The target is the bacterial nucleoid-associated protein DSM19430T_32540.

Target sequence (residues unprefixed): MRGMNDMLRQAQQMQRKMTELQDQLGTRTVEATSGGGMVAVVCNGKQDILSIKIDPAAVDPSDVDMLQDLVLTAINEAIRQSKAMVEKEMGAITGGMKIPGLF

Starting antibody Fv (heavy chain H:, light chain L:, each numbered sequentially): VH: EVQLVESGAEVKKPGSSVKVSCKASGDTLSNHIFSWVRQAPGQGLEWMGGILSIYDKINYAQKFQGRVTITADESTSTAYMELSSLRSEDTAVYYCARDPDFFSTSRNVRGAMYVWGQGTTVTVSS VL: QSALTQPASVSGSLGQSVTISCTGSSSDVGRLSLVSWYQQHPGKAPNLMIYDTNRASGVSNRFSGSKSGNTASLTISGLQAEDEADYYCSSVLGIVKYVFGGGTKLTVL

This is the structural model for those sequences.
């Protein structure tokens, strides 16, 4: 009975930490760039795109494809960094245990 | 490791043209901006123009507009700069230089010319 | 002629620090957020030292870049004899459009 109560207490502590992280994902952010800084994108831990900033030097009406490619690259990098941030934070809480279905 | 190897020194008469080549070893041209930069004796660096060949984007400094032509040959990884109607004031060392990959996700590397050719001396004299 | 203004020369004694400025001088220049710094010894190609405020790979931590408003600065601390060279700033004006400052000769006394 005492060993089971200690295990339950430890599980409840981990659950509280995971809930706290999940509640914070919307406020945790990463910033990614493309074109060596010409486009910057901010993304949160829920993979919401919060802002896109484009250097006017990257804007040329005759080269719209170039701008679209830069924006796409920055967005994809921001999402990649968001996923890595969440994975790192989850790893710190779980002590390196894998939790299926959790990003 | 990328190296830029330029063509050899040239002596030209006024009124003629010169075409300098810049061969990139170990990489392709298409995703990089290649610039031509010259330096007259005892003078500073002067950006002449550049090319980003994946989009056929070419631009020239106003001072050289109408006299300079910049091209690239992807099959040989070689960029070219041709300067016409040469004058004695065009006597200079001509450098090619390359930016990082245009799609780089590294912060603030745009405009950082990491790799330079050895320079091509062009002498314009009668 | 140049949209970027540098002092023609600066000097400093061995072991001291010097700062070289680069100021945007044209209303159409816009920004200095992508300013780079190059060192050039006589007879050699330019060598990238600083991009924005970051040191290029292999560059001594004696070299630092900073920016404030329309001015970028290169600071060299602990001056050594081999630091005597010409220094150029550059800026990006468009996708394929660059400009160099006029250059600064550094003399180490």
């Amino acid at each position: 009975m005492r060993g089971m109560n200690d295990m339950l207490r430890q599980a409840q502590q981990m659950q509280r930490k995971m809930t706290e992280l999940q509640d914070q994902l919307g406020t945790r952010t990463v910033e990614a760039t493309s074109g060596g800084g010409m486009v910057a994108v901010v993304c949160n831990g829920k993979q919401d795109i919060l802002s896109i900033k484009i250097d006017p030097a990257a804007v040329d009406p005759s080269d719209v494809d170039m701008l679209q490619d830069l924006v796409l690259t920055a967005i994809n990098e921001a999402i990649r960094q968001s996923k890595a941030m969440v994975e790192k934070e989850m790893g710190a809480i779980t002590g390196g245990m894998k939790i299926p279905g959790l990003f | 490791e990328v190296q830029l190897v330029e063509s050899g020194a040239e002596v030209k008469k006024p009124g003629s043209s010169v075409k300098v080549s810049c061969k990139a070893s170990g990489d392709t041209l298409s995703n990089h901006i290649f610039s031509w930069v010259r330096q007259a004796p005892g003078q500073g660096l002067e950006w002449m123009g550049g090319i980003l060949s994946i989009y056929d984007k070419i631009n020239y400094a106003q001072k050289f507009q109408g006299r300079v032509t910049i091209t690239a040959d992807e099959s040989t990884s070689t960029a070219y700069m041709e300067l016409s109607s040469l004058r004695s004031e065009d006597t200079a060392v001509y450098y090619c230089a390359r930016d990082p990959d245009f799609f780089s996700t590294s912060r603030n590397v745009r405009g950082a010319m990491y790799v330079w050719g050895q320079g091509t001396t062009v002498t314009v004299s009668s | 002629q140049s949209a970027l203004t540098q002092p023609a020369s600066v000097s400093g004694s061995l072991g001291q620090s010097v700062t070289i400025s680069c100021t945007g001088s044209s209303s159409d220049v816009g920004r200095l957020s992508l300013v780079s710094w190059y060192q050039q010894h006589p007879g050699k190609a330019p060598n990238l030292m600083i991009y924005d405020t970051n040191r290029a790979s292999g560059v001594s931590n004696r070299f630092s870049g900073s920016k404030s408003g329309n001015t970028a600065s290169l600071t060299i601390s602990g001056l050594q004899a081999e630091d005597e060279a010409d220094y150029y700033c550059s800026s990006v004006l468009g996708i394929v459009k660059y400009v160099f400052g006029g250059g600064t000769k550094l003399t180490v006394l």

All structures and binding outcomes here are computational predictions, not laboratory measurements.

## Round 1

Q: Relative to the starting design, is H:Y55E, in CDR-H2, predicted to bind more tightly or more loosely?

A: More loosely. H:Y55 rests against M66 and hydrogen-bonds to D69, whereas the variant cannot be placed reliably. Glutamate probably sacrifices the ring's packing and repels D69.

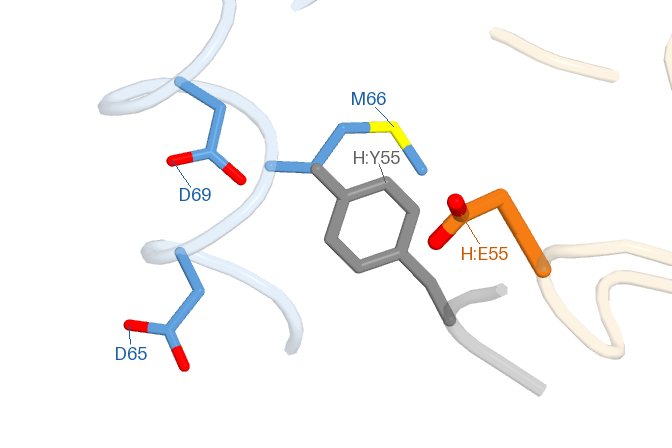
H:Y55E beside D65, M66 and D69, with the old side chain gray, the new one orange and target residues blue. Each close-up shows one of several predicted models, with close polar atoms joined by dashes; the discussion ignores those that don't recur across predictions.

## Round 2

Q: Would you expect H:N108S in CDR-H3, with L:R31Y in CDR-L1, to loosen the binder's hold?

A: No, the predicted hold is about the same. Serine keeps the backbone hydrogen bond to G36, which needs no particular side chain. The L:R31 salt bridge to D55 and the L:I95 backbone bond to A57 disappear, suggesting neither is essential. The start remains the running best.

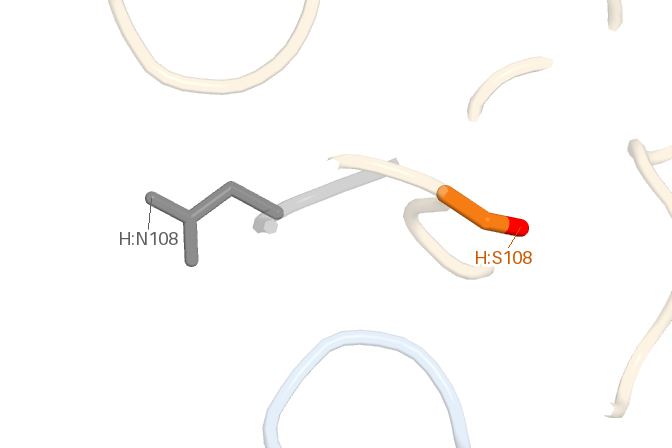
H:N108S, with the old binder laid onto the new pose.

## Round 3

Q: What do H:T105Y and H:N108S, both in CDR-H3, do to predicted affinity?

A: They lower it, leaving no dependable pose. H:T105 originally contacts E77 and makes a backbone hydrogen bond to T33, while H:N108 bonds to G36. Since round 2 tolerates the serine, tyrosine's bulk is the likelier cause, though it is not tested alone.

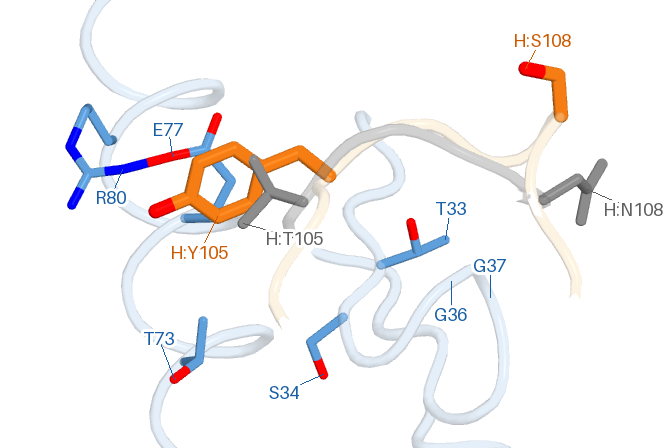
H:T105Y and H:N108S near T33, G36, T73 and E77.

## Round 4

Q: What is the predicted consequence of H:R107N in CDR-H3 with L:V92Y in CDR-L3?

A: Improvement. Where valine only grazes M38, L:Y92 lies against G36 and M38 and hydrogen-bonds to the G35 backbone. H:N107 gives up arginine's E31 salt bridge and T33 packing.

The pose shifts: H:F102 gains packing and a backbone bond at G35, H:F103 reaches T73, and H:S104 and H:T105 lose their backbone bonds. Covering the target's glycine loop plausibly helps, but neither substitution is isolated. Both carry forward.

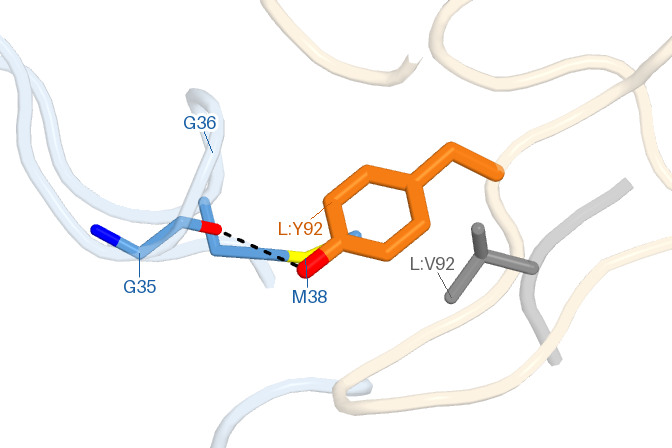
L:V92Y beside G35, G36 and M38.

## Round 5

Q: Is the binder improved by H:F102I in CDR-H3?

A: It appears so, with a large predicted gain. Isoleucine keeps the G35 backbone bond and L70 contact, shedding phenylalanine's packing against G35 and M66. Elsewhere, H:T105 meets T73, H:S106 bonds to T33 and L:I95 reaches G35, while H:Y55 and H:R110 lose packing against D69 and G36, respectively. The smaller hydrophobic side chain may let neighboring residues settle better. It joins the running best.

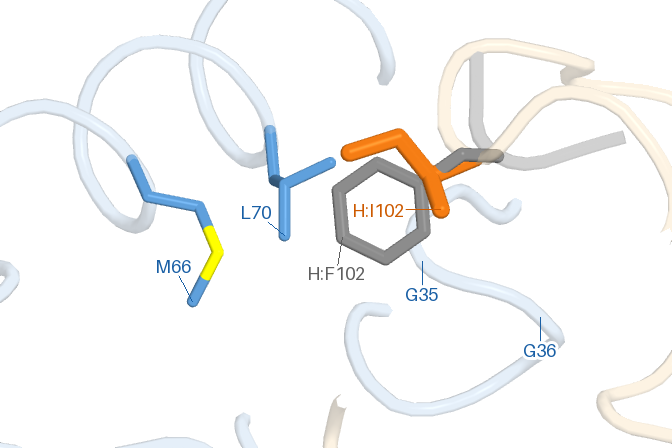
H:F102I among G35, G36, M66 and L70.

## Round 6

Q: Relative to the running best, is H:Y55H a tighter or a looser binder?

A: Far looser, by prediction. Histidine retains the M66 contact and D69 hydrogen bond, and also engages D63 and D65. However, H:K57 loses its salt bridge and packing with D63, and H:I102 leaves L70. The new contacts seem to displace more useful ones.

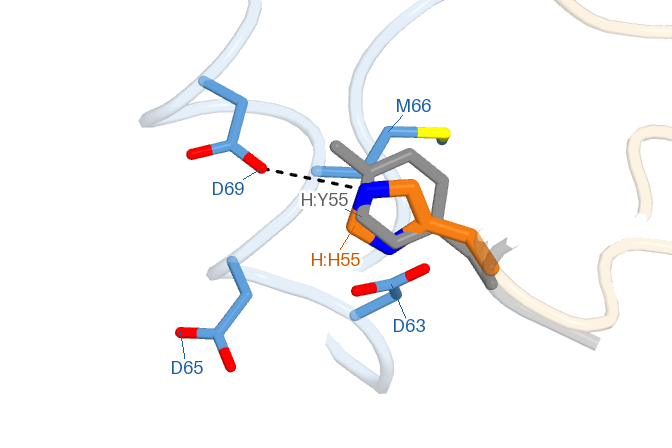
H:Y55H beside D63, D65, M66 and D69.

## Round 7

Q: Would you expect H:Y55W with L:R31K to loosen the hold?

A: Yes, the modelled hold loosens greatly. Tryptophan still bonds to D69 and spreads across M66, D69 and L70, but H:K57 stops packing against D63. L:K31 only brushes D55, where arginine forms a salt bridge. The larger ring may disturb CDR-H2, although either substitution could contribute.

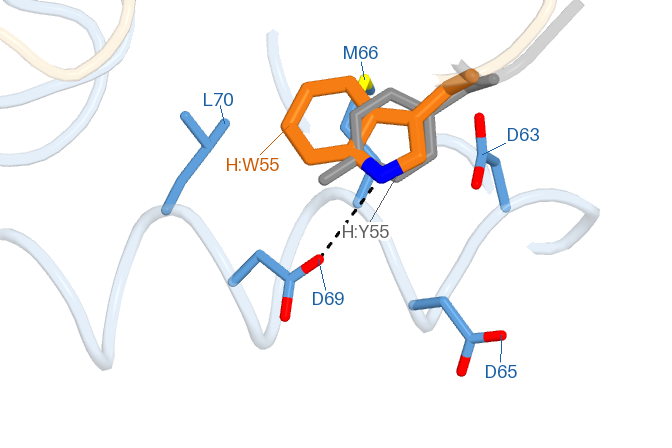
H:Y55W near D63, M66, D69 and L70.

## Round 8

Q: What do H:S106R in CDR-H3 and L:S33G in CDR-L1 do to predicted affinity?

A: They leave it essentially unchanged. The H:S106 backbone bond to T33, the faint L:S33 contact with D55 and H:T105 packing against T73 all vanish, so these look dispensable. Neither substitution is kept.

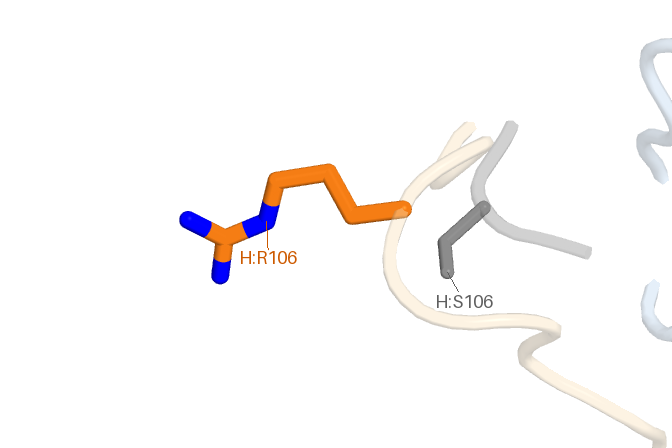
Close-up of H:S106R.

## Round 9

Q: How would you sum up the predicted effect of H:F103Y with H:G111N, both in CDR-H3?

A: A steep decline. H:Y103 keeps D69 and L70 but loses T73, while H:N111 preserves the G36 backbone bond. Also lost are the L:Y92 bond to G35 and the packing of L:L34 against G37 and H:K57 against D63. Added polar groups may fit poorly in these close quarters, but their effects cannot be separated.

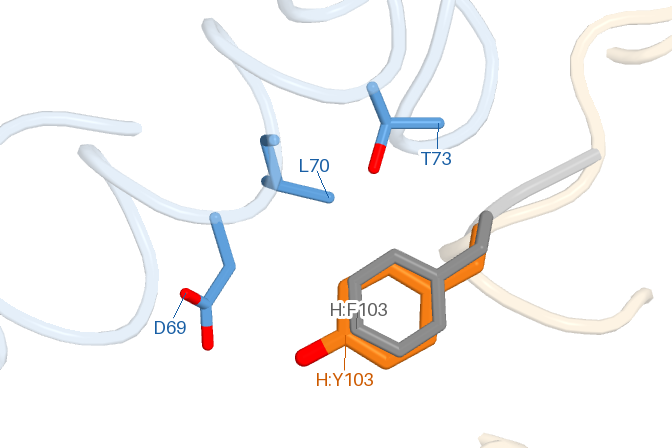
H:F103Y beside D69, L70 and T73.

## Round 10

Q: Is the binder improved by H:G111L together with the reversal L:Y92V?

A: It appears so; predicted binding strengthens. Leucine keeps glycine's G36 backbone bond and adds packing against G35, G36 and M38. Valine surrenders tyrosine's hydrogen bond and close fit on that same patch, so leucine plausibly takes over covering it. L:S33 gains a bond to D55 and L:L34 moves from G37 to M38, while H:T105 leaves T73 and L:I95 leaves G35. Both substitutions carry forward.

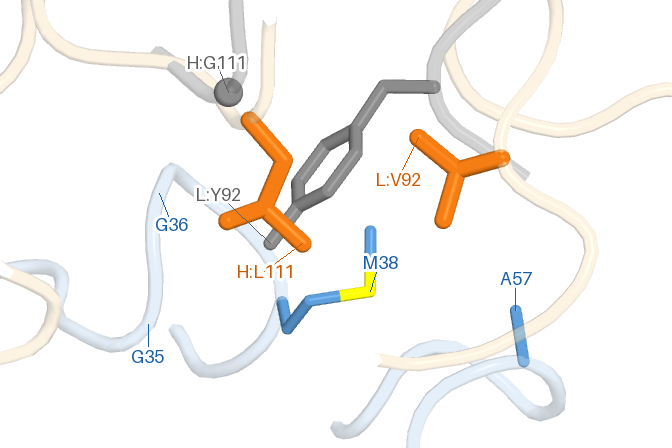
H:G111L and L:Y92V around G35, G36, M38 and A57.

## Round 11

Q: Compared with the running best, does H:I102H with L:L93W in CDR-L3 bind more tightly or more loosely?

A: Much more loosely, as modelled. Histidine loses the G35 backbone bond and L70 packing, and H:F103 takes over at G35. H:T105 leaves E77 and H:L111 leaves G35, though L:I95 gains a backbone bond to A57. Both L:L93 and L:W93 merely skim A57, so the likelier problem is a polar ring replacing isoleucine beside hydrophobic L70.

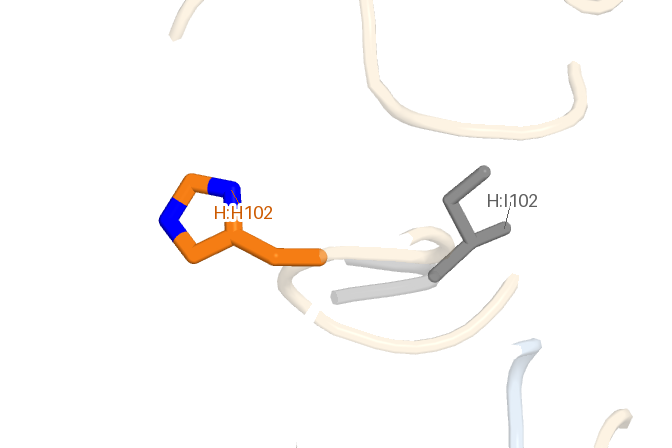
H:I102H, with the old binder superimposed on the new pose.

## Round 12

Q: Would you expect H:F103N with L:I95L in CDR-L3 to loosen the hold?

A: Yes, it is predicted to loosen. Asparagine makes only glancing contacts where phenylalanine presses against D69 and L70, and H:I102 trades L70 packing for G35. L:L95 keeps M38, A58 and M66 and adds L70, and L:R31 regains its D55 salt bridge. Losing the aromatic ring probably outweighs those gains.

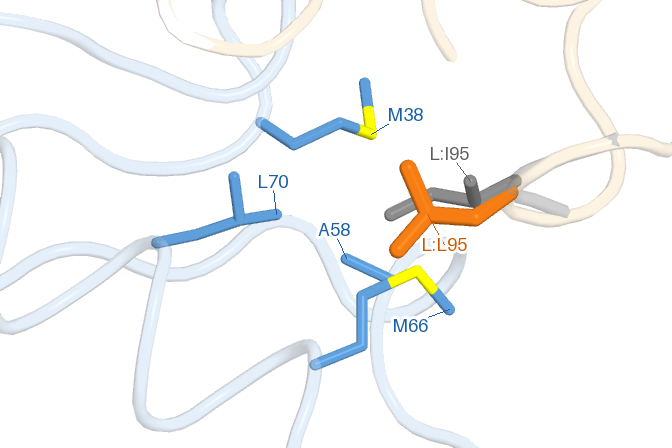
L:I95L among M38, A58, M66 and L70.

## Round 13

Q: What does H:S106K do to computed affinity?

A: It leaves it about the same. Serine and lysine both hardly reach T33, suggesting a peripheral position, consistent with round 8. The running best stands.

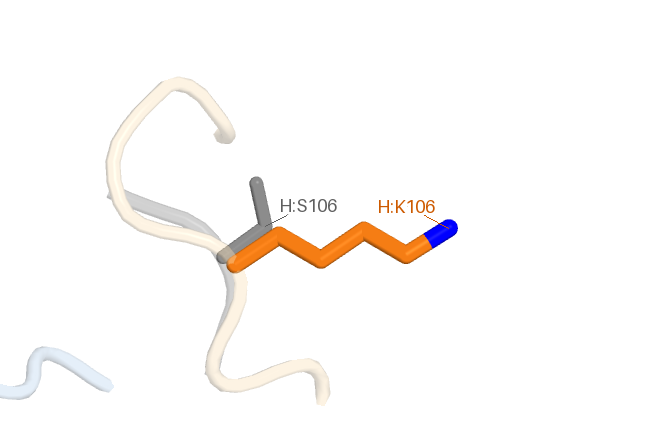
Close-up of H:S106K.

## Round 14

Q: What is the predicted consequence of L:S33I?

A: Negligible. Isoleucine cannot make serine's hydrogen bond to D55 and finds no lasting replacement. That bond apparently adds little, perhaps because water can satisfy the aspartate. Serine stays.

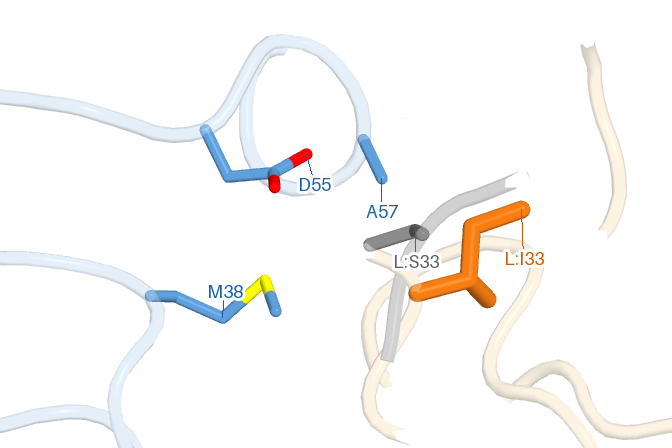
L:S33I near M38, D55 and A57.

## Round 15

Q: Is the binder improved by H:N107S with H:V109D, both in CDR-H3?

A: It appears not; predicted binding hardly changes. H:S107 loses faint contacts with E31 and T33, while H:D109, like valine, only skirts G36 and G37. H:R110 gains packing against G37. Both substituted positions seem marginal, and the pair is not kept.

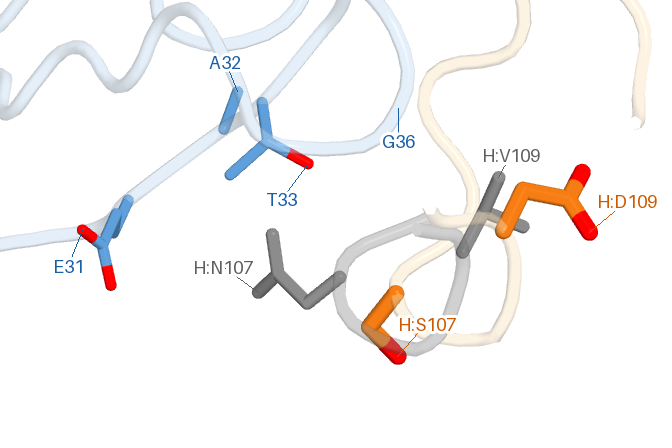
H:V109D and H:N107S near E31, A32, T33 and G36.

## Round 16

Q: Relative to the running best, is L:I95F a tighter or a looser binder?

A: Neither; predicted affinity is similar. Phenylalanine retains M38, A58 and M66 and adds G35 and L70, but H:K57 loses its D60 salt bridge. Gain and loss may cancel, and isoleucine stays.

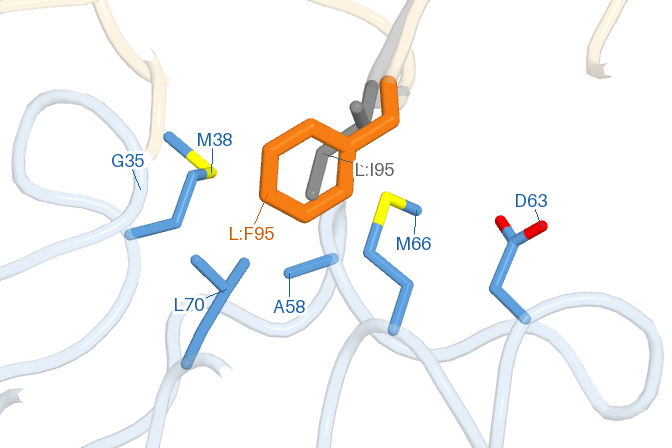
L:I95F among G35, M38, A58, M66 and L70.

## Round 17

Q: What do H:K57D in CDR-H2 and H:T105R do to predicted affinity?

A: They lower it sharply, and no trustworthy pose emerges. H:K57 forms salt bridges with D60 and D63 and contacts M66, so aspartate likely turns attraction into repulsion. Arginine could pair with E77 but may be too large for threonine's place against it. Either could contribute.

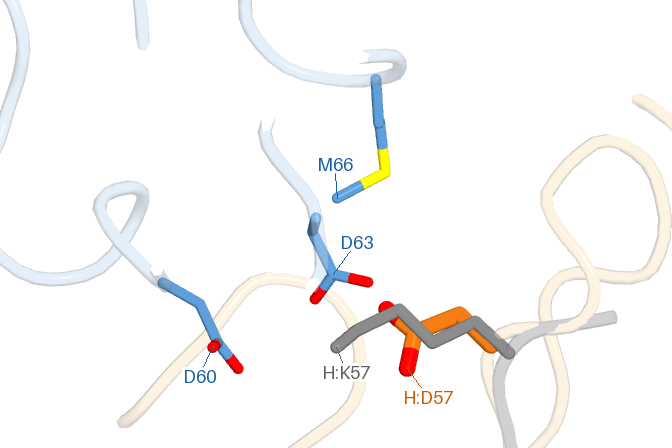
H:K57D, laid onto the earlier design's pose, beside D60, D63 and M66.

## What the target wants

The overall best is the round 10 design, carrying H:F102I, H:R107N and H:G111L. It is predicted to bind far better than the start, with a confidently modelled interface.

Final sequence: VH: EVQLVESGAEVKKPGSSVKVSCKASGDTLSNHIFSWVRQAPGQGLEWMGGILSIYDKINYAQKFQGRVTITADESTSTAYMELSSLRSEDTAVYYCARDPDIFSTSNNVRLAMYVWGQGTTVTVSS VL: QSALTQPASVSGSLGQSVTISCTGSSSDVGRLSLVSWYQQHPGKAPNLMIYDTNRASGVSNRFSGSKSGNTASLTISGLQAEDEADYYCSSVLGIVKYVFGGGTKLTVL

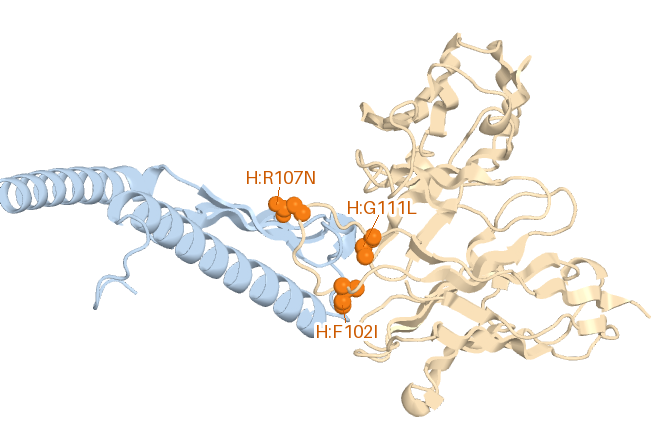
The final complex, with the target pale blue, the binder pale orange and side chains that differ from the start as orange spheres.

The predictions favor hydrophobic cover and backbone hydrogen bonds at the target's glycine loop, where the lack of side chains leaves the main chain accessible. H:I102 bonds to G35 while touching L70, and H:L111 bonds to G36 while covering G35, G36 and M38. Nearby, isoleucine or phenylalanine at L:95 spans M38, A58 and M66.

Along the target's helix, they favor phenylalanine at H:103 against D69 and L70, compact threonine at H:105 against E77, and tyrosine at H:55 for M66 and D69. A positive lysine at H:57 complements D60 and D63.

They disfavor glutamate, histidine or tryptophan at H:55. Paired substitutions also caution against an acid at H:57, bulk at H:105, and polar side chains at H:102, H:103 or H:111. H:106, H:109 and L:33 appear tolerant, and extra contacts seem to offer little when they displace the central ones.